# Reviewing a nanobody design against a GreA/GreB-family protein

The target was a GreA/GreB C-terminal domain-containing protein from Candidatus Hydrogenedentes: MSTRQIVVTERDCETLHKRIELLTGGVDEDSWSSVRRLNEELNHATILHGEPVPDDVVTMNSSLILQDTQTHRERLCTLVYPGFLSGAPDHISVLSPLGTALLGSRVGETLVYEKDGGERRAVVVDIVYQPEAEGHAFL

The starting binder was a 113-residue nanobody (VHH): DVQLQASGGGSVQAGGSLRLSCVASQNIFDKFAVGWYRQVPGSQRERVALIWKENIKYAGSVEGRFTISRDNAKNSIYLQMNNLKPEDSAVYYCRATFSEAYWGQGTQVTVSS

This is the structural model for those sequences.
């Protein structure tokens, strides 16, 4: 059960539902563990209906710097919709455990996600590009 | 693995200008987020200015006074710092981040009142 509250734009929420429907064919979506995990987060999210998006919130297509809290290594990540994403090592699908944890998170927030059968912790240290802040929400 | 060499620090009086330079050992503008950070002793490093693709982002405290720029042919980025204030005194670092973060050595900037 997720207890955290995230902030998601109405546009991102609507697009996510459409992309999940395309991926699954609209059949047995909740039987996909990744879809179920994301939908649980969305069901408890605060949805922005045209309000200004805080500039420290990770939205779809945002690029950010992520720091692993144990190793302190930092890397660039871009949060992307599910789909055709081959060849881009910085792209993180929103359906991945990390991607679901990233959506709607804020700079400075510690994220917990599953990787390789274990729990990993990371923090968003900076958002280098947020489409909404740049007027690029159509991407 | 990327190596970065920062230079151009120094001492100036408040209101003065400095230009920092950072040269990379390879092309850093295809996919890296590239920029300048600064650190005051006892504090964490903070982002001053950053370029990613066509996007430029500044810390609010330096916006309008500092300008980041790049020269792709020289694998270099620059930070033009105008109207310097004592609060801008720090060690400045250049950084390139993609799968890992690569840091240059710091260059000291000291602004006296």
């Amino acid at each position: 059960m997720s207890t955290r509250q995230i902030v998601v734009t109405e546009r991102d929420c609507e697009t996510l539902h459409k992309r999940i429907e395309l991926l699954t064919g609209g059949v047995d979506e909740d039987s996909w563990s990744s879809v179920r995990r994301l939908n649980e987060e969305l069901n408890h999210a605060t949805i922005l209906h045209g309000e200004p998006v805080p500039d420290d919130v990770v939205t779809m297509n945002s690029s950010l710097i992520l720091q692993d809290t144990q190793t302190h290594r930092e890397r660039l990540c871009t949060l992307v919709y599910p789909g055709f994403l081959s060849g881009a090592p910085d792209h993180i699908s929103v359906l991945s455990p990390l991607g679901t944890a990233l959506l709607g998170s804020r700079v400075g927030e510690t994220l917990v996600y599953e990787k390789d059968g274990g729990e990993r912790r990371a923090v968003v240290v900076d958002i280098v590009y947020q489409p909404e802040a740049e007027g690029h929400a159509f991407l | 693995d990327v190596q970065l060499q920062a230079s151009g620090g120094g001492s100036v009086q408040a209101g003065g200008s400095l230009r920092l330079s950072c040269v990379a050992s390879q092309n850093i503008f295809d996919k890296f987020a590239v920029g300048w950070y600064r650190q005051v002793p006892g504090s964490q490093r903070e982002r001053v200015a950053l370029i990613w693709k066509e996007n430029i982002k500044y810390a609010g405290s330096v916006e309008g006074r500092f300008t980041i720029s790049r020269d792709n042919a020289k694998n270099s980025i620059y930070l033009q710092m105008n109207n310097l204030k004592p609060e801008d005194s720090a060690v400045y670092y250049c950084r390139a981040t993609f799968s890992e973060a690569y840091w240059g050595q710091g260059t000291q900037v000291t602004v006296s009142s």

Numbering is sequential along each chain and follows no antibody scheme. All structures and binding outcomes here were computed, and none was measured.

The site lay mostly on the target's strands, with Pro89 and Asp90 in a loop and Glu134 in a helix. At the start, the binder's CDR2 covered target Ser63, Leu76, Val128 and Tyr129, while CDR3 ran alongside target Arg73 to Leu76 and reached the loop. Salt bridges joined binder Arg47 and Lys57 to target Asp126, binder Arg95 to target Glu74, and binder Glu100 to target Arg73.

Each variant was made from the incumbent, the best design up to that point, and compared with it.

## 1. T97V

With T97V in CDR3, the modelled interface improved. Binder Thr97 had packed against target Arg75, and valine kept that contact while adding target Ile65. Valine has nearly the shape of threonine, with a methyl in place of the hydroxyl, which probably suited the nonpolar isoleucine. Although binder Phe98 lost its contact with target Pro89, the substitution was carried forward.

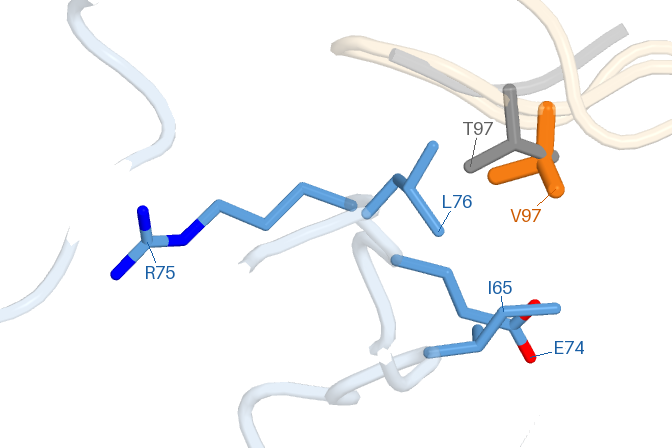
T97V near target Ile65, Glu74, Arg75 and Leu76, with the old side chain in gray, the new one in orange and target residues in blue. Here and below, any dashes link polar atoms that lie close in one sampled model; a bond that most other predictions lack is treated as absent in the text.

## 2. L50V and K57S

Computed binding fell sharply when CDR2 received L50V and K57S. Binder Val50 still rested on target Val128, as leucine had. Binder Lys57, however, had formed a salt bridge with target Asp126 and a hydrogen bond to the backbone of Ile127, and the short, neutral serine held neither. That loss was the likelier cause, though the substitutions were not separated.

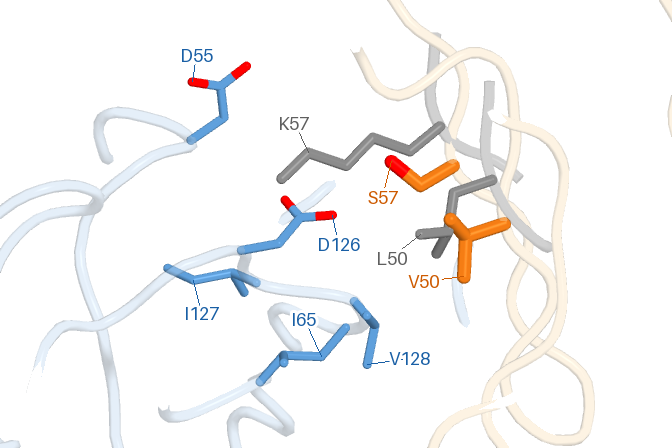
K57S and L50V beside target Asp126, Ile127 and Val128.

## 3. A33P and R95G

Pairing A33P in CDR1 with R95G in CDR3 made the modelled interface deteriorate severely. Binder Ala33 had only grazed target Leu76 and Val128, whereas binder Arg95 had bridged to target Glu74. The variant could not be placed reliably, so its contacts were unknown. Glycine removed the charge and proline may have strained the backbone, and either could have contributed.

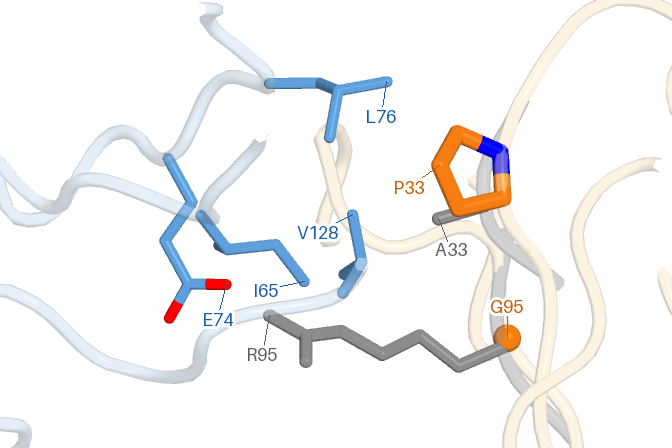
A33P and R95G, laid onto the incumbent's pose, near target Ile65, Glu74, Leu76 and Val128.

## 4. N55Q and R95D

N55Q with R95D sent computed binding far down. No trustworthy pose emerged to show what became of binder Asn55's packing on target Tyr129 or Arg95's salt bridge. Aspartate would have put a negative charge near target Glu74, plausibly a greater disturbance than lengthening the amide at binder position 55.

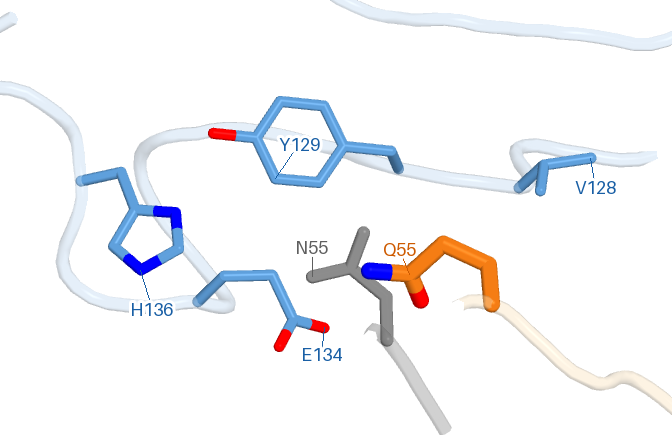
N55Q near target Val128, Tyr129, Glu134 and His136.

## 5. R95G

R95G alone caused a large drop in computed binding. With no side chain, binder position 95 lost the salt bridge to target Glu74 and made no lasting contact. New packing of binder Arg47 on target Asp126 and binder Phe98 on target Pro89 did not compensate. This substitution could therefore have accounted for variant 3 without the proline.

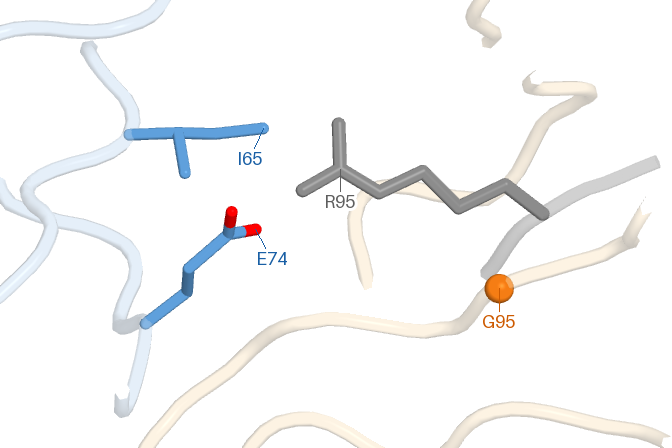
R95G beside target Ile65 and Glu74.

## 6. W52Y and F98Y

The modelled interface improved with W52Y in CDR2 and F98Y in CDR3. The smaller binder Tyr52 kept tryptophan's contacts with target Ser63, Leu76 and Val128 but gave up Tyr129. Binder Tyr98 retained the backbone hydrogen bond to target Leu76, while its ring packed on Pro89 and Asp90 instead of Leu76.

Tyr98 also hydrogen-bonded to target Asp90, presumably through the hydroxyl that phenylalanine lacks. That was a plausible gain, but neither substitution could be credited alone. Both joined Val97 in the incumbent.

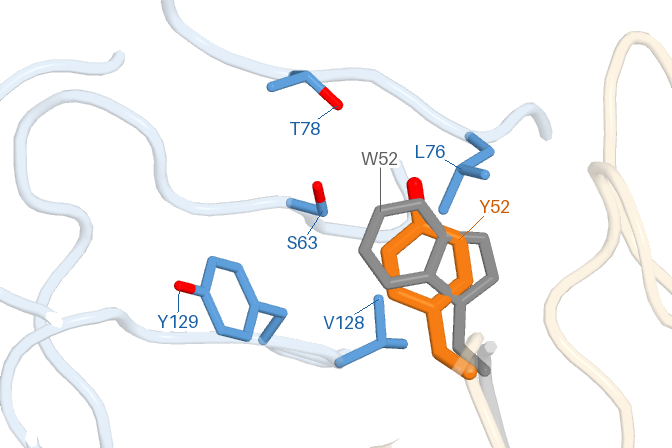
W52Y among target Ser63, Leu76, Thr78, Val128 and Tyr129.

## 7. E100N and A101S

E100N and A101S in CDR3 left computed binding about level. Binder Glu100 by now scarcely reached target Arg73, and asparagine packed against it and formed a hydrogen bond. Binder Ser101 hydrogen-bonded to and packed on target Glu74, where alanine had paired backbone to backbone. Binder Tyr98 lost its bond to target Asp90, perhaps offsetting these gains. The incumbent stayed.

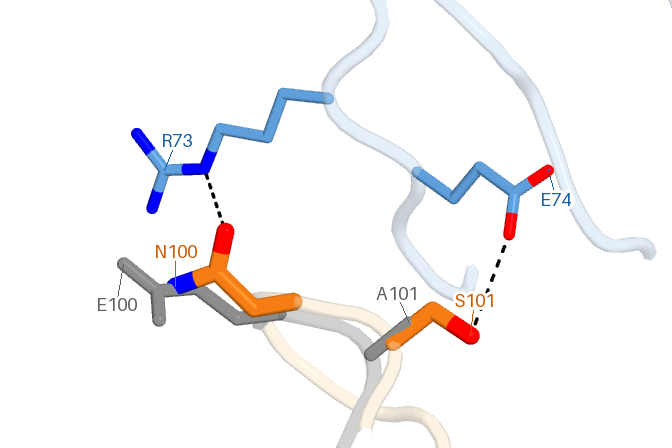
E100N and A101S beside target Arg73 and Glu74.

## 8. Y98T

Computed binding went down with Y98T. Binder Thr98 preserved the backbone hydrogen bond to target Leu76 but lost the packing on Pro89 and Asp90 and the hydrogen bond to Asp90. Threonine also carries a hydroxyl, but its short side chain apparently could not reach the target loop.

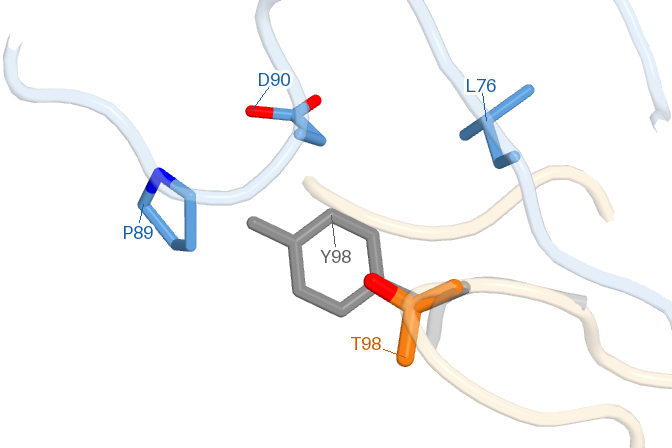
Y98T near target Leu76, Pro89 and Asp90.

## 9. L50F and Y98I

Under L50F and Y98I, the modelled interface deteriorated badly. The pose was too uncertain for contacts to explain why. Phenylalanine may have crowded target Val128, where binder Leu50 had fitted, and isoleucine could not reproduce binder Tyr98's side-chain hydrogen bond to target Asp90.

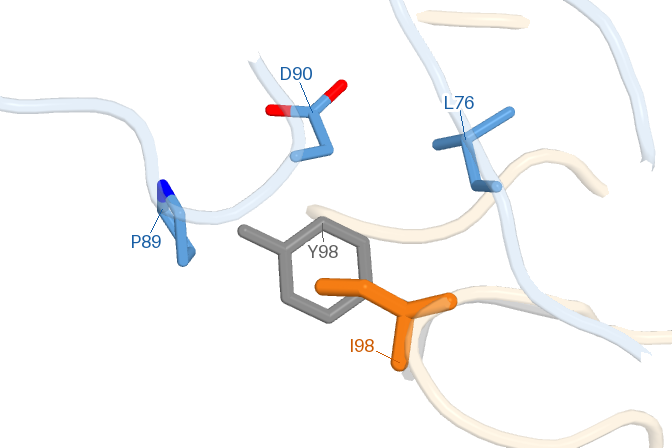
Y98I near target Leu76, Pro89 and Asp90.

## 10. N55T and E100N

Combining N55T with E100N made little difference to computed binding. Binder Asn55 had packed on target Tyr129 and Glu134, and threonine kept only Glu134. Binder Asn100 again hydrogen-bonded to target Arg73, as did the backbone of binder Ser99. These extra polar contacts brought no evident benefit, and the pair was not kept.

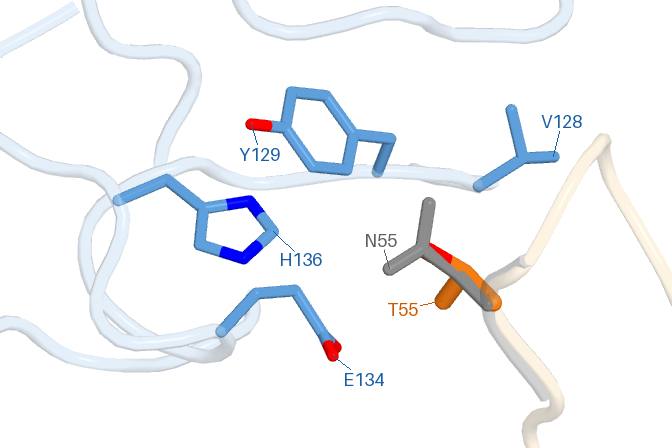
N55T near target Val128, Tyr129, Glu134 and His136.

## 11. N55G and Y98R

The variant carrying N55G and Y98R showed lower computed binding. Binder Gly55 lost target Tyr129 and only brushed Glu134. Binder Arg98 kept the backbone bond to target Leu76 but, despite its complementary charge, formed no salt bridge with Asp90 and lost the loop packing. Binder Ala101's backbone bond to target Glu74 also disappeared, leaving several possible causes.

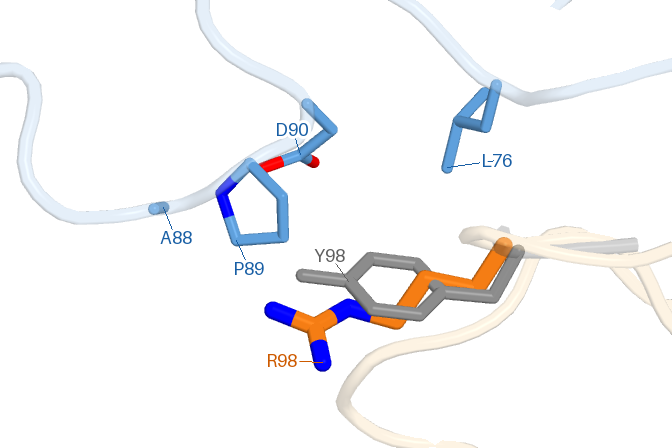
Y98R near target Leu76, Ala88, Pro89 and Asp90.

## 12. K57F and R95H

K57F together with R95H brought a steep decline in computed binding. Binder Phe57 made only glancing contact with target Asp126 and lost lysine's bond to the Ile127 backbone. Binder His95, shorter than arginine and usually neutral, reached target Glu74 with a hydrogen bond instead of a salt bridge. Two charge pairs went at once, so their separate costs were unclear.

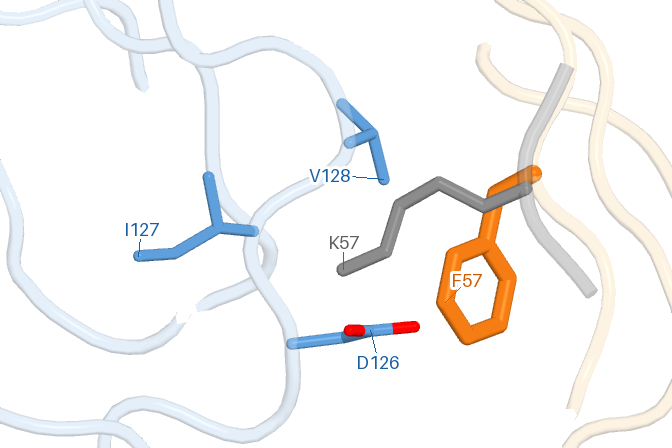
K57F beside target Asp126, Ile127 and Val128.

## 13. R95Y and Y98L

The modelled interface held roughly steady with R95Y and Y98L. Binder Tyr95 traded the salt bridge for a hydrogen bond to target Glu74 and packing on Ile65. Binder Leu98 kept the backbone bond to target Leu76 and the contact with Pro89. It lost target Asp90, which gained a hydrogen bond from binder Tyr52 instead.

A positive charge at binder position 95 was thus dispensable in this combination, perhaps because tyrosine supplied both a donor and a packing surface. The incumbent was retained.

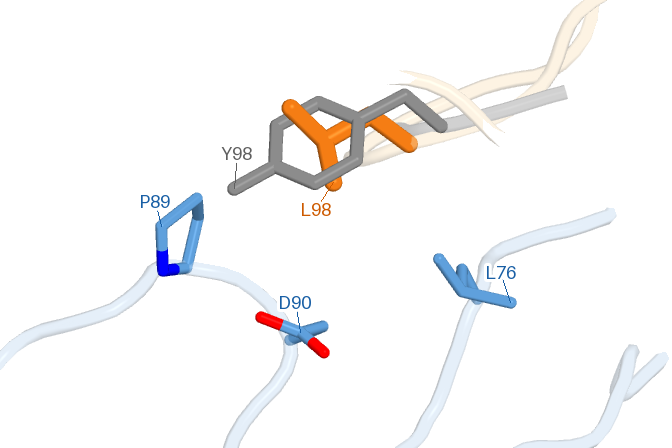
Y98L near target Leu76, Pro89 and Asp90.

## 14. K57D and S99H

Computed binding dropped heavily after K57D and S99H. Binder His99, like serine, hardly met target Glu74 or Arg75. Binder Asp57 lost both of lysine's interactions and brought a like charge toward target Asp126. Position 57 was the likelier culprit, since every variant that replaced this lysine fared much worse, although each carried a second substitution.

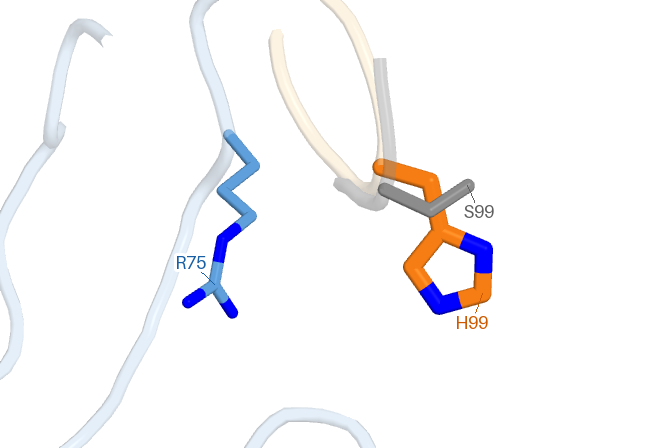
S99H beside target Arg75.

## 15. Y52W and E100F

Restoring tryptophan through Y52W, alongside E100F, made the modelled interface deteriorate. Binder Trp52 regained target Tyr129 and binder Phe100 packed on target Arg73, yet binder Tyr98 lost its hydrogen bond to target Asp90. That bond had also vanished in variant 7 with no net cost, so the contacts did not fully explain the decline.

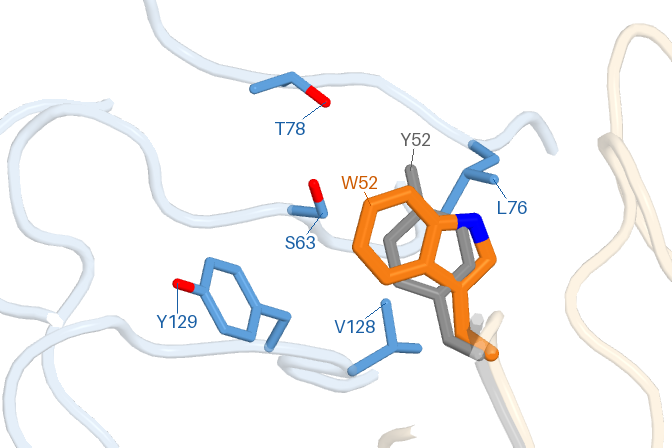
Y52W among target Ser63, Leu76, Thr78, Val128 and Tyr129.

## 16. L50S and S99T

L50S with S99T produced no appreciable change in computed binding. Binder Ser50 gave up leucine's packing on target Val128, and binder Ala101 lost its backbone bond to target Glu74. Binder Thr99, however, reached target Pro89, which serine had not. Gains and losses may have balanced, or Leu50 may have contributed little. Neither substitution was adopted.

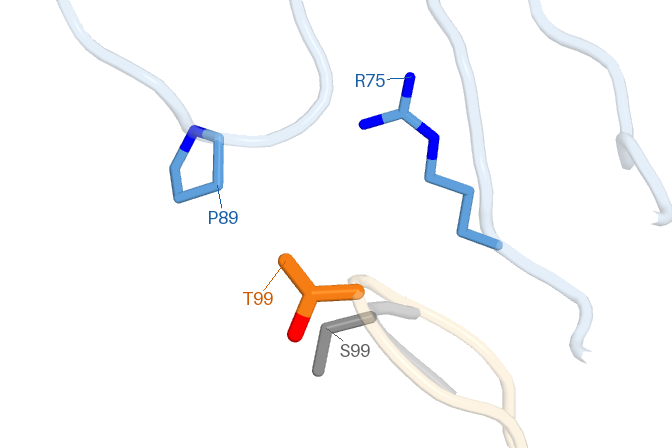
S99T near target Arg75 and Pro89.

## 17. S99L and A101S

Computed binding went up with S99L and A101S. Binder Ser99 had made almost no contact, whereas the larger, nonpolar leucine packed on target Pro89 and Asp90. Binder Ser101 lost alanine's backbone bond to target Glu74 and only skimmed that residue. The leucine's packing was the more plausible source of the gain, though it was never tested alone. Both substitutions entered the incumbent.

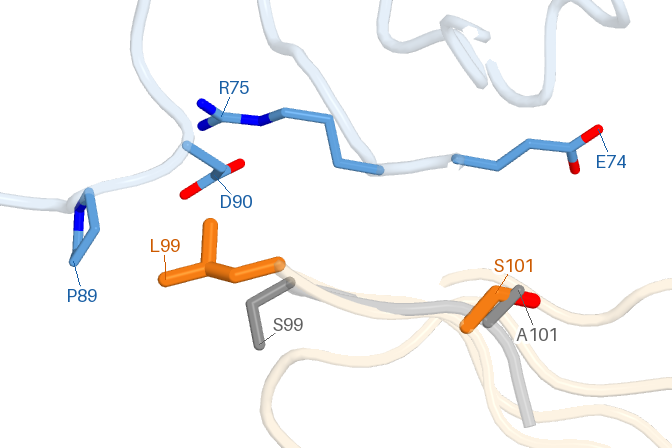
S99L and A101S near target Glu74, Arg75, Pro89 and Asp90.

## 18. N55T

On its own, N55T left the modelled interface about as good as before. In this incumbent, binder Asn55 hydrogen-bonded to the backbone of target Val128 and packed on Tyr129 and Glu134. Threonine kept only the Glu134 contact, suggesting that the other two added little. Asparagine stayed.

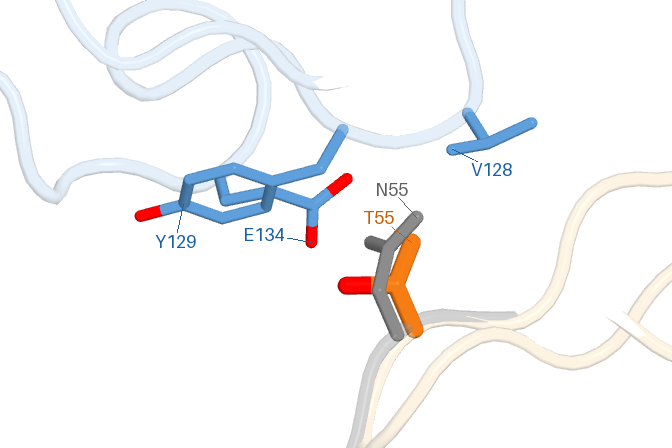
N55T near target Val128, Tyr129 and Glu134.

## The final design

The best design was variant 17, which carried W52Y, T97V, F98Y, S99L and A101S. Its interface was predicted with confidence, and its computed binding was far above that of the start.

Its sequence was: DVQLQASGGGSVQAGGSLRLSCVASQNIFDKFAVGWYRQVPGSQRERVALIYKENIKYAGSVEGRFTISRDNAKNSIYLQMNNLKPEDSAVYYCRAVYLESYWGQGTQVTVSS

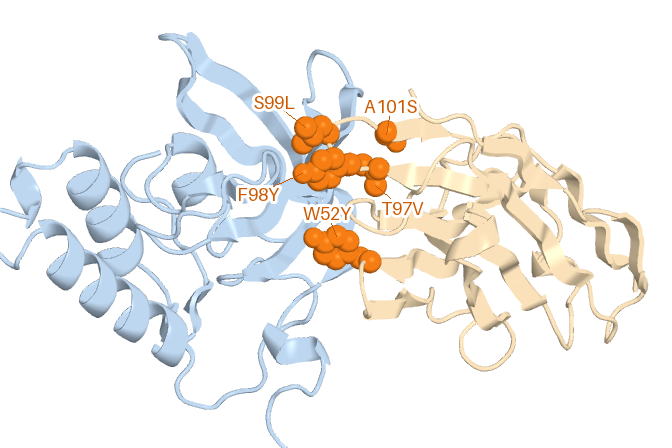
The final complex, with the target in pale blue, the binder in pale orange and the side chains that differ from the start as orange spheres.

## What the predictions favored

The predictions favored partners for two acidic target residues. Binder Lys57, supported by framework Arg47, paired with Asp126 and also bonded to the Ile127 backbone. Binder Arg95 paired with Glu74, and tyrosine was its only tolerated replacement, in combination with Leu98.

CDR3 was best served by a small nonpolar valine at position 97, against target Ile65 and Arg75, and by side chains that reached the target's Pro89–Asp90 loop. Binder Tyr98 donated a hydrogen bond to Asp90 while its backbone paired with target Leu76, and binder Leu99 added packing on the loop. In CDR2, the best designs covered target Ser63, Leu76 and Val128 with Tyr52, although its advantage over tryptophan was not isolated.

Binder positions 55, 100 and 101 accepted modest polar changes, and extra contacts with target Arg73 brought no clear gain. The predictions argued against replacing binder Lys57, putting glycine at 95 or threonine at 98, and facing target Glu74 or Asp126 with an acid. Phenylalanine at binder position 50 and arginine or isoleucine at 98 also warranted caution, on the weaker evidence of paired substitutions.